# Mutations in a minibinder against a ubiquitin Mut7-C domain-containing protein

The target is a ubiquitin Mut7-C domain-containing protein from Candidatus Hakubella thermalkaliphila.

Target sequence: MMAMSEEQSLIEVHLYGQLRRFAPDRDAAGESVALISVKDGETILDIVRRMGIEPQELSHIFLNAEYSGLKRRIGAGDRLGLFPLDMGLLYRQYFPKKESD

Starting binder sequence: SNMTIAEKRALIQWMLRYLRSEVALFQRMLATGRSDDSPDDLRRRIAAGQRSIRRNERMLREL

Backbone model:
Amino acid sequence: MMAMSEEQSLIEVHLYGQLRRFAPDRDAAGESVALISVKDGETILDIVRRMGIEPQELSHIFLNAEYSGLKRRIGAGDRLGLFPLDMGLLYRQYFPKKESD
Amino acid sequence: SNMTIAEKRALIQWMLRYLRSEVALFQRMLATGRSDDSPDDLRRRIAAGQRSIRRNERMLREL
């Protein structure tokens, strides 16, 4: 019936902390989710930039529950979790360092 | 400013809630067979998520 239609490839981006300002519903209790279109060959970094998020705002990333870097490819149906820098201070404490005086 | 121990605990617990919810979703997809993802892909996602959970549980214990 329909002519050849353009297929929309979408991922879920789950945003935490101050990153929730980048989601359409910032009031949601718990977490905010954005649905983002993706193109073949795009990386997490490409998505982050298109959303207007500076990569320096991120402390860690999960792709389909796997701890991941920015250079991984993503595709339709993927689920991305983005955590802000303020949540990352814990990792520095977790790996014992001599802290300030 | 420095985070309190309670604040650090809450952050790790938020991450664990996220990871556990993701693993549970993938487990349900595998069990019901209603996902377009292959069973092997779902199993890989579940295994990766379980490793992520163990890392965060270790962080929580060592807090």

All structures and outcomes described here are computed predictions, unverified by measurement.

## The second helix and the connecting loop

Next to the starting design, the G49L variant is predicted to bind far worse. Binder G49, in helix 2, just grazes target A65, and with leucine there the binder cannot be placed reliably. The helix probably lies too close to the target to admit a bulky side chain.

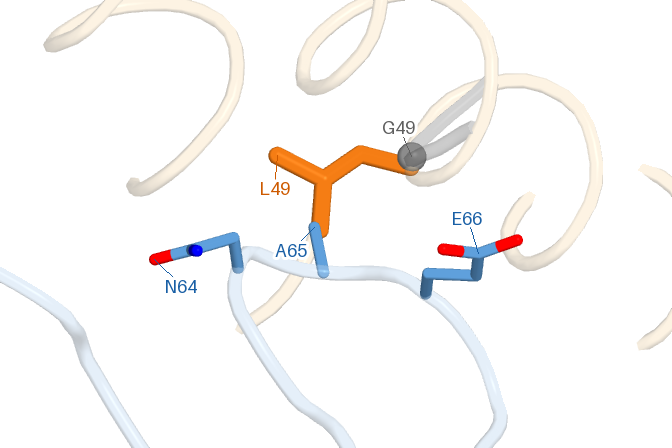
G49L overlaid on the parent's pose near target N64, A65 and E66, with the old side chain gray, the new one orange and target residues blue. Dashes in these pictures mark polar contacts in a single prediction; the discussion ignores those that don't recur across predictions.

When D36N is made in the binder's connecting loop, predicted binding goes up sharply. Neither residue keeps a steady hold on the target, although binder N56 gains a contact with target Y91. Removing a negative charge may alter the loop's shape or electrostatics, but the contacts do not explain so large a gain. This variant becomes the parent.

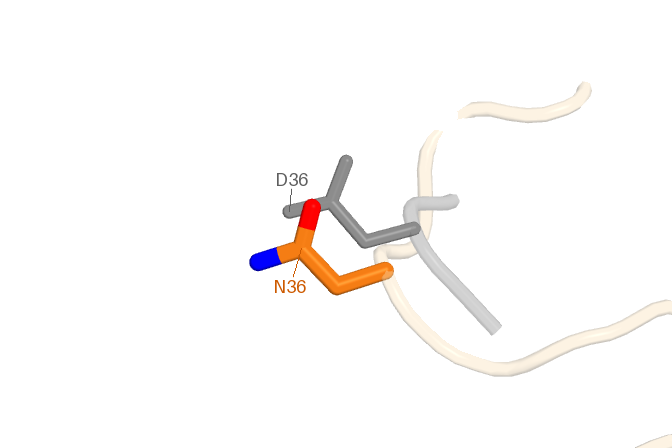
D36N, with no target residue near enough to be drawn.

With the neighboring mutation D37N, predicted binding is essentially preserved. Both residues only brush target A76 and G77. Elsewhere, gains that include a hydrogen bond from binder R45 to target N64 come with the loss of contact between binder M59 and target L90. The mutation is not kept.

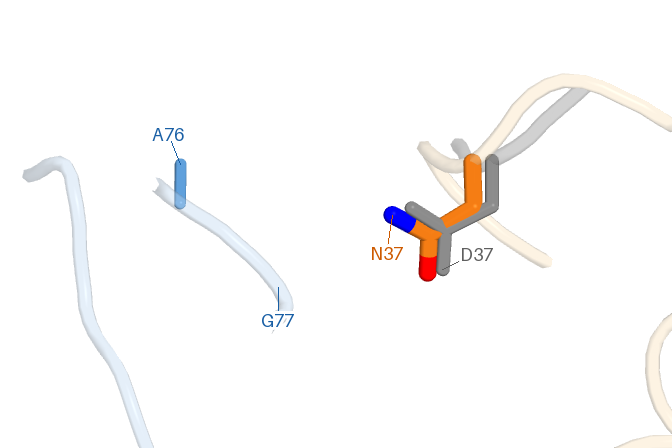
D37N beside target A76 and G77.

## Helix faces against the target's strands and loops

Compared with the parent, the S52W variant is expected to bind far worse. Binder S52, in helix 2, forms a hydrogen bond to the backbone of target A65, whereas the tryptophan variant has no dependable binding arrangement. The large indole removes the hydroxyl and probably crowds the target loop.

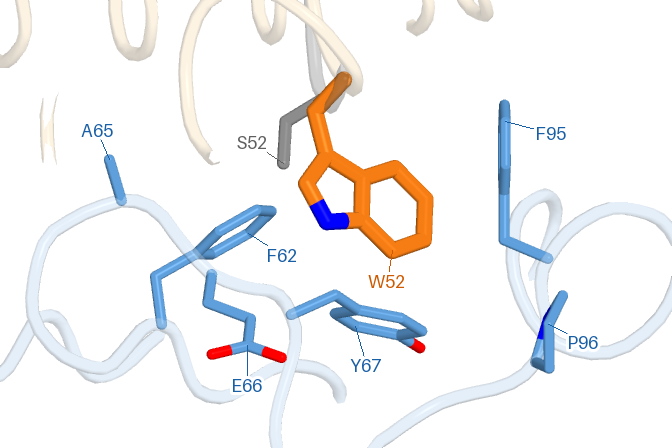
S52W among target F62, A65, E66, Y67 and F95.

If L25R is introduced in helix 1, modelled binding drops steeply. Binder L25 rests against target R79, and the mutant's placement is uncertain. Leucine can cover the hydrocarbon stem of that arginine, while a second arginine would likely repel it.

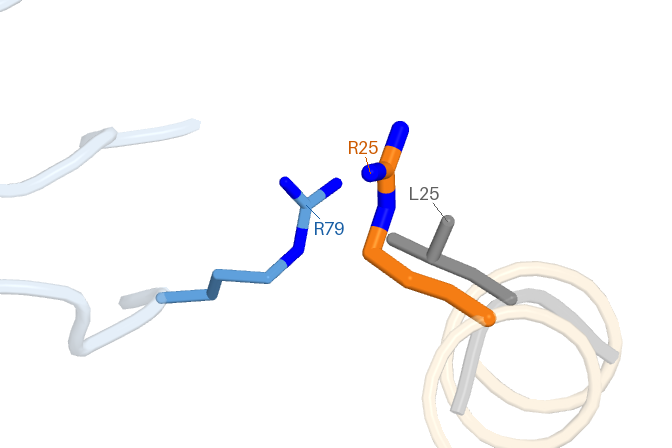
L25R next to target R79.

In the Y18L mutant, predicted binding is greatly diminished. Binder Y18, in helix 1, lies against target Y16, F62 and F83, an aromatic patch on the strands. Leucine yields no well-defined complex, suggesting that hydrophobicity alone cannot replace the broad, flat ring.

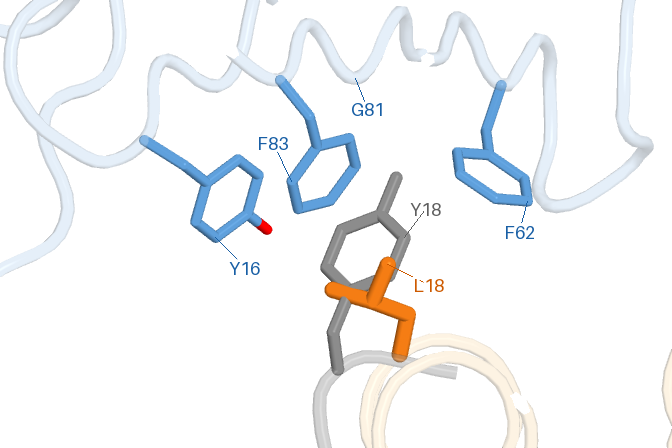
Y18L with target Y16, F62, G81 and F83.

Relative to the parent, the S52T variant is predicted to bind far worse. Threonine keeps the hydrogen bond to the backbone of target A65 and adds contact with target F62, so no lost interaction accounts for the decline. Its extra methyl group may strain a tight fit, or its branching may suit the helix less well.

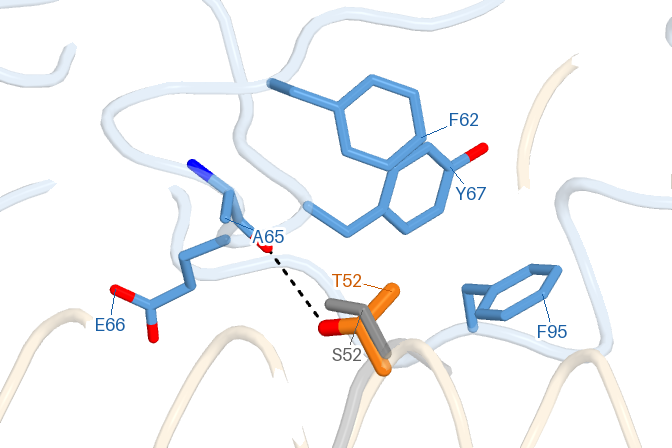
S52T near target F62, A65, E66 and Y67.

When R45Q is made in helix 2, computed binding falls sharply. Binder R45 leans on target N64 and forms a salt bridge with target D78, and the glutamine variant cannot be positioned with confidence. The shorter, neutral side chain cannot form that salt bridge, a likely cause of the loss.

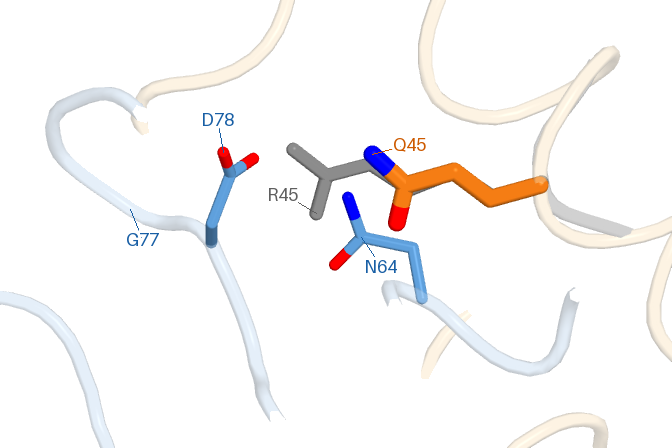
R45Q overlaid on the parent's pose, with target N64, G77 and D78.

## The aromatic patch and the interface rim

With W14A in helix 1, predicted binding is enhanced. Binder W14 contacts target Y16, F83 and M87, while alanine only skims F83. Binder Y18, however, gains contacts with target H14 and G81 and a hydrogen bond to the G81 backbone, all seen in the starting design but absent from the parent. Removing the indole may give the tyrosine room to settle. W14A/D36N becomes the parent.

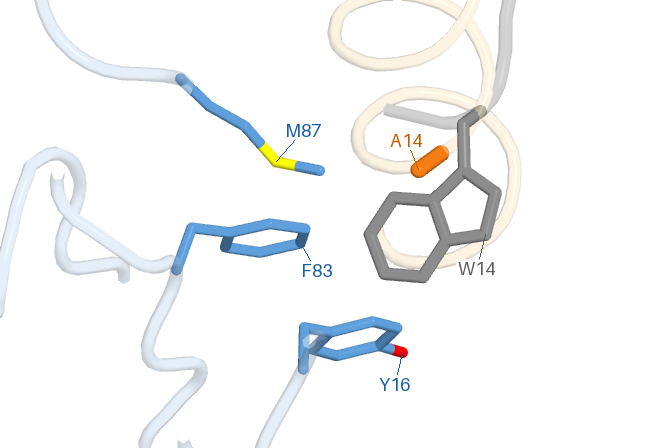
W14A facing target Y16, F83 and M87.

Next to this parent, the D37L variant is predicted to bind about equally well. Binder D37 now has no stable target contact, and leucine reaches target G77 only lightly. Binder R45 adds a hydrogen bond to the G77 backbone without evident benefit, and the parent is unchanged.

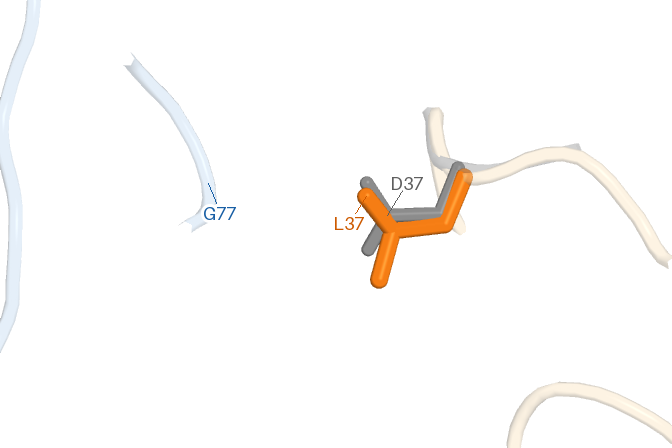
D37L beside target G77.

If Y18N is introduced, expected binding goes down steeply. The parent's tyrosine spans target H14, Y16, F62, G81 and F83 and hydrogen-bonds to the G81 backbone, while asparagine leaves the complex poorly defined. Together with Y18L, this suggests that neither a small polar group nor an aliphatic one substitutes for the phenol ring.

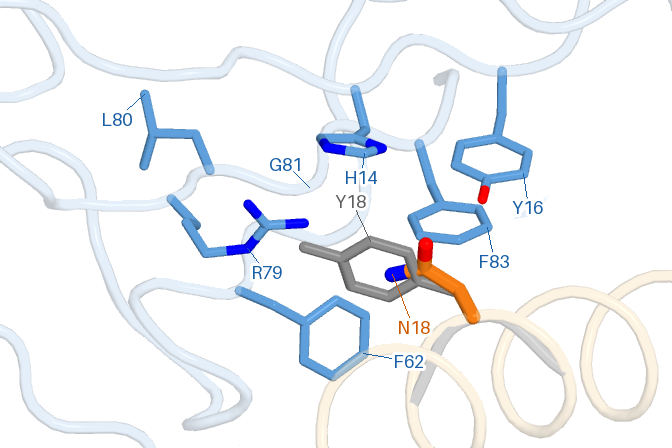
Y18N overlaid on the parent's pose, with target H14, Y16, F62, G81 and F83.

In the helix 1 mutant M15T, modelled binding is roughly preserved. Binder M15 sits against target H60, F62 and F83. Threonine still meets both phenylalanines and hydrogen-bonds to target H60 and Y91. Binder R55 also gains a hydrogen bond to the backbone of target Y94, while binder Y18 loses target F62. The polar gains plausibly offset reduced packing, and the parent retains M15.

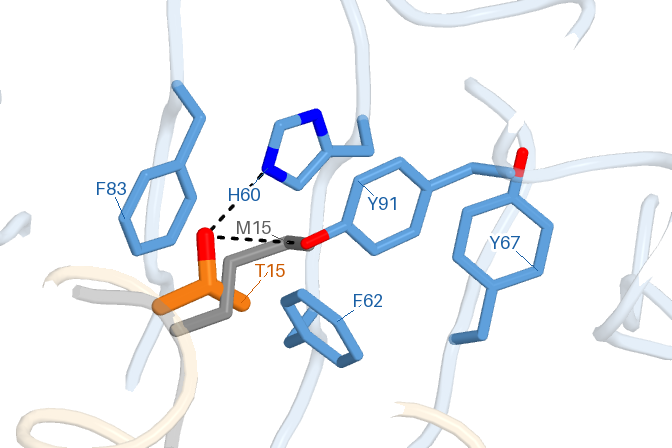
M15T among target H60, F62, F83 and Y91.

Compared with the parent, the L11K variant is predicted to bind worse. Binder L11, in helix 1, makes nonpolar contact with target F83 and M87, which lysine trades for a salt bridge with target D86. That ion pair apparently does not repay the lost hydrophobic packing.

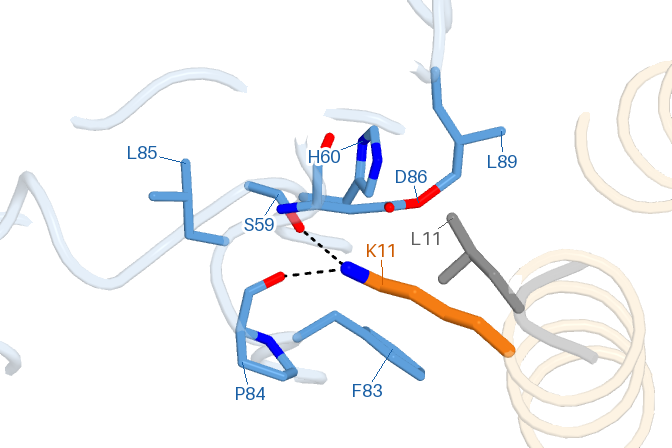
L11K near target F83, L85, D86 and L89.

When A14E/L19W is made in helix 1, predicted binding drops sharply. In the parent, A14 grazes target F83 and L19 fits against target F62 and A65; the double mutant has no reliable placement. A charge beside the aromatic patch, an oversized ring at position 19, or both could be responsible.

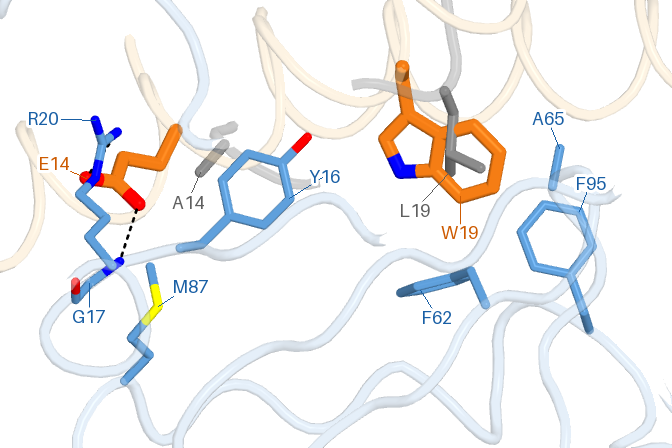
A14E/L19W with target Y16, F62, A65 and M87.

## The C-terminal half of the second helix

With S52W, now on the W14A/D36N parent, computed binding is again greatly diminished. Serine here touches target Y67 as well as hydrogen-bonding to the backbone of target A65, and tryptophan again leaves the binding geometry uncertain. Trimming binder position 14 does not appear to make room at this site.

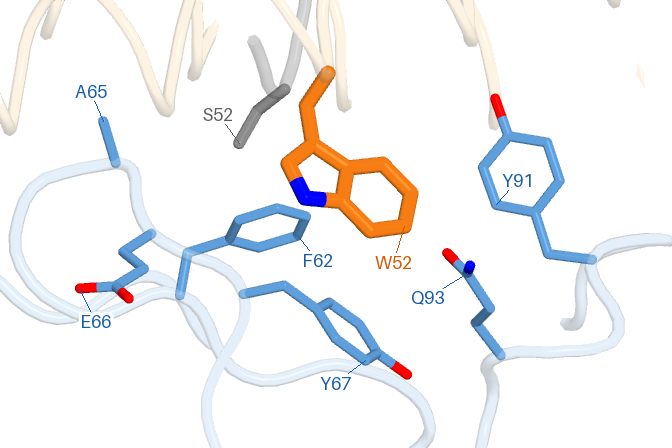
S52W among target F62, A65, Y67 and Y91.

Relative to the parent, the D37L/M59E variant is predicted to bind better. Binder L37 again brushes target G77, and binder R45 hydrogen-bonds to the G77 backbone. Binder M59 contacts target L90, Y94 and F95, whereas glutamate has no lasting partner. Binder R55 shifts from target F95 to Y67, and binder A10 meets target M87.

Because D37L alone is neutral on the same parent, the gain seems to require M59E, by itself or in combination. Its effect is probably indirect, perhaps letting the helices settle differently. Both mutations are carried forward.

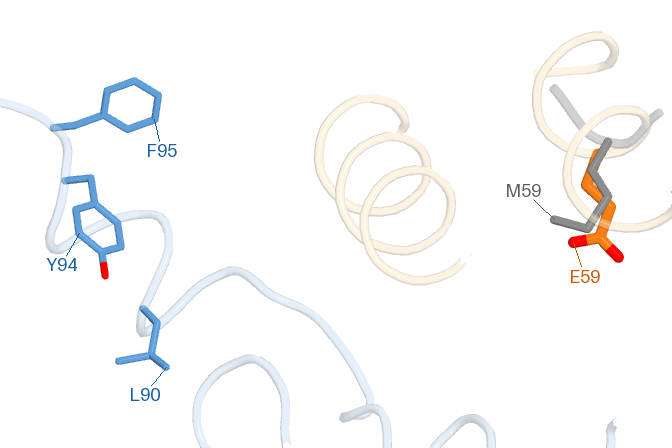
M59E with target L90, Y94 and F95.

If S52Y is introduced into this new parent, predicted binding falls steeply. Serine's hydrogen bond to the target A65 backbone and its contact with target Y67 give way to a complex that cannot be modelled confidently. As with threonine and tryptophan, the side chain is probably too large for the site.

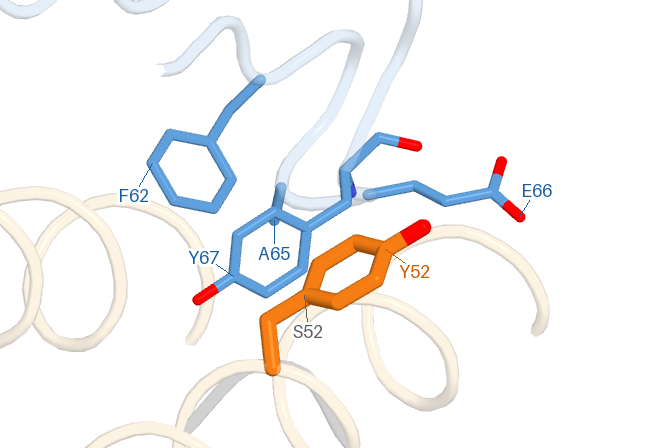
S52Y overlaid on the parent's pose, with target F62, A65, E66 and Y67.

## The whole interface

The highest-ranked variant is W14A/D36N/D37L/M59E. It is predicted to bind far better than the starting design, and its interface is modelled with confidence.

Final binder sequence: SNMTIAEKRALIQAMLRYLRSEVALFQRMLATGRSNLSPDDLRRRIAAGQRSIRRNERELREL

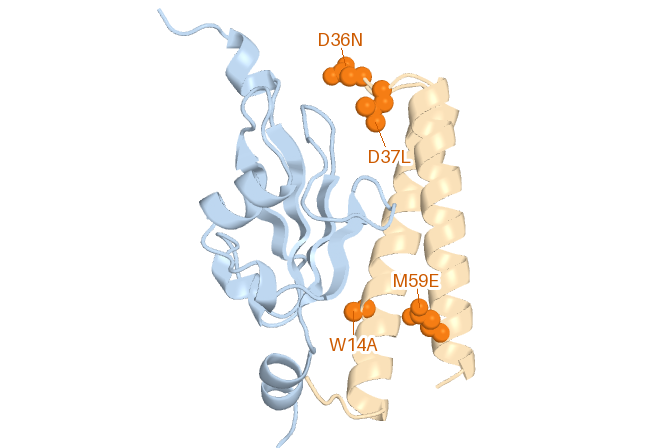
The final complex, with the target pale blue, the binder pale orange and side chains that differ from the start as orange spheres.

On helix 1, the predictions favor a largely nonpolar face over the target's aromatic strands. Binder Y18 is central, covering target Y16, F62 and F83 and hydrogen-bonding to the G81 backbone. Binder L11 and L19 extend this face, position 15 accepts methionine or threonine, and alanine is preferred to tryptophan at 14. Target R79 is met by a salt bridge from binder E22 and packing from binder L25 and F26, although only L25 is varied here.

On helix 2, the predictions favor arginine at 45 opposite target D78, glycine over leucine at 49, and serine at 52 against the backbone of target A65. Away from the core, they prefer asparagine to aspartate at binder position 36, and favor glutamate at 59 together with leucine at 37. They argue against bulk at binder positions 49 and 52, loss of the ring at 18, loss of the charge at 45, and positively charged replacements for L11 or L25.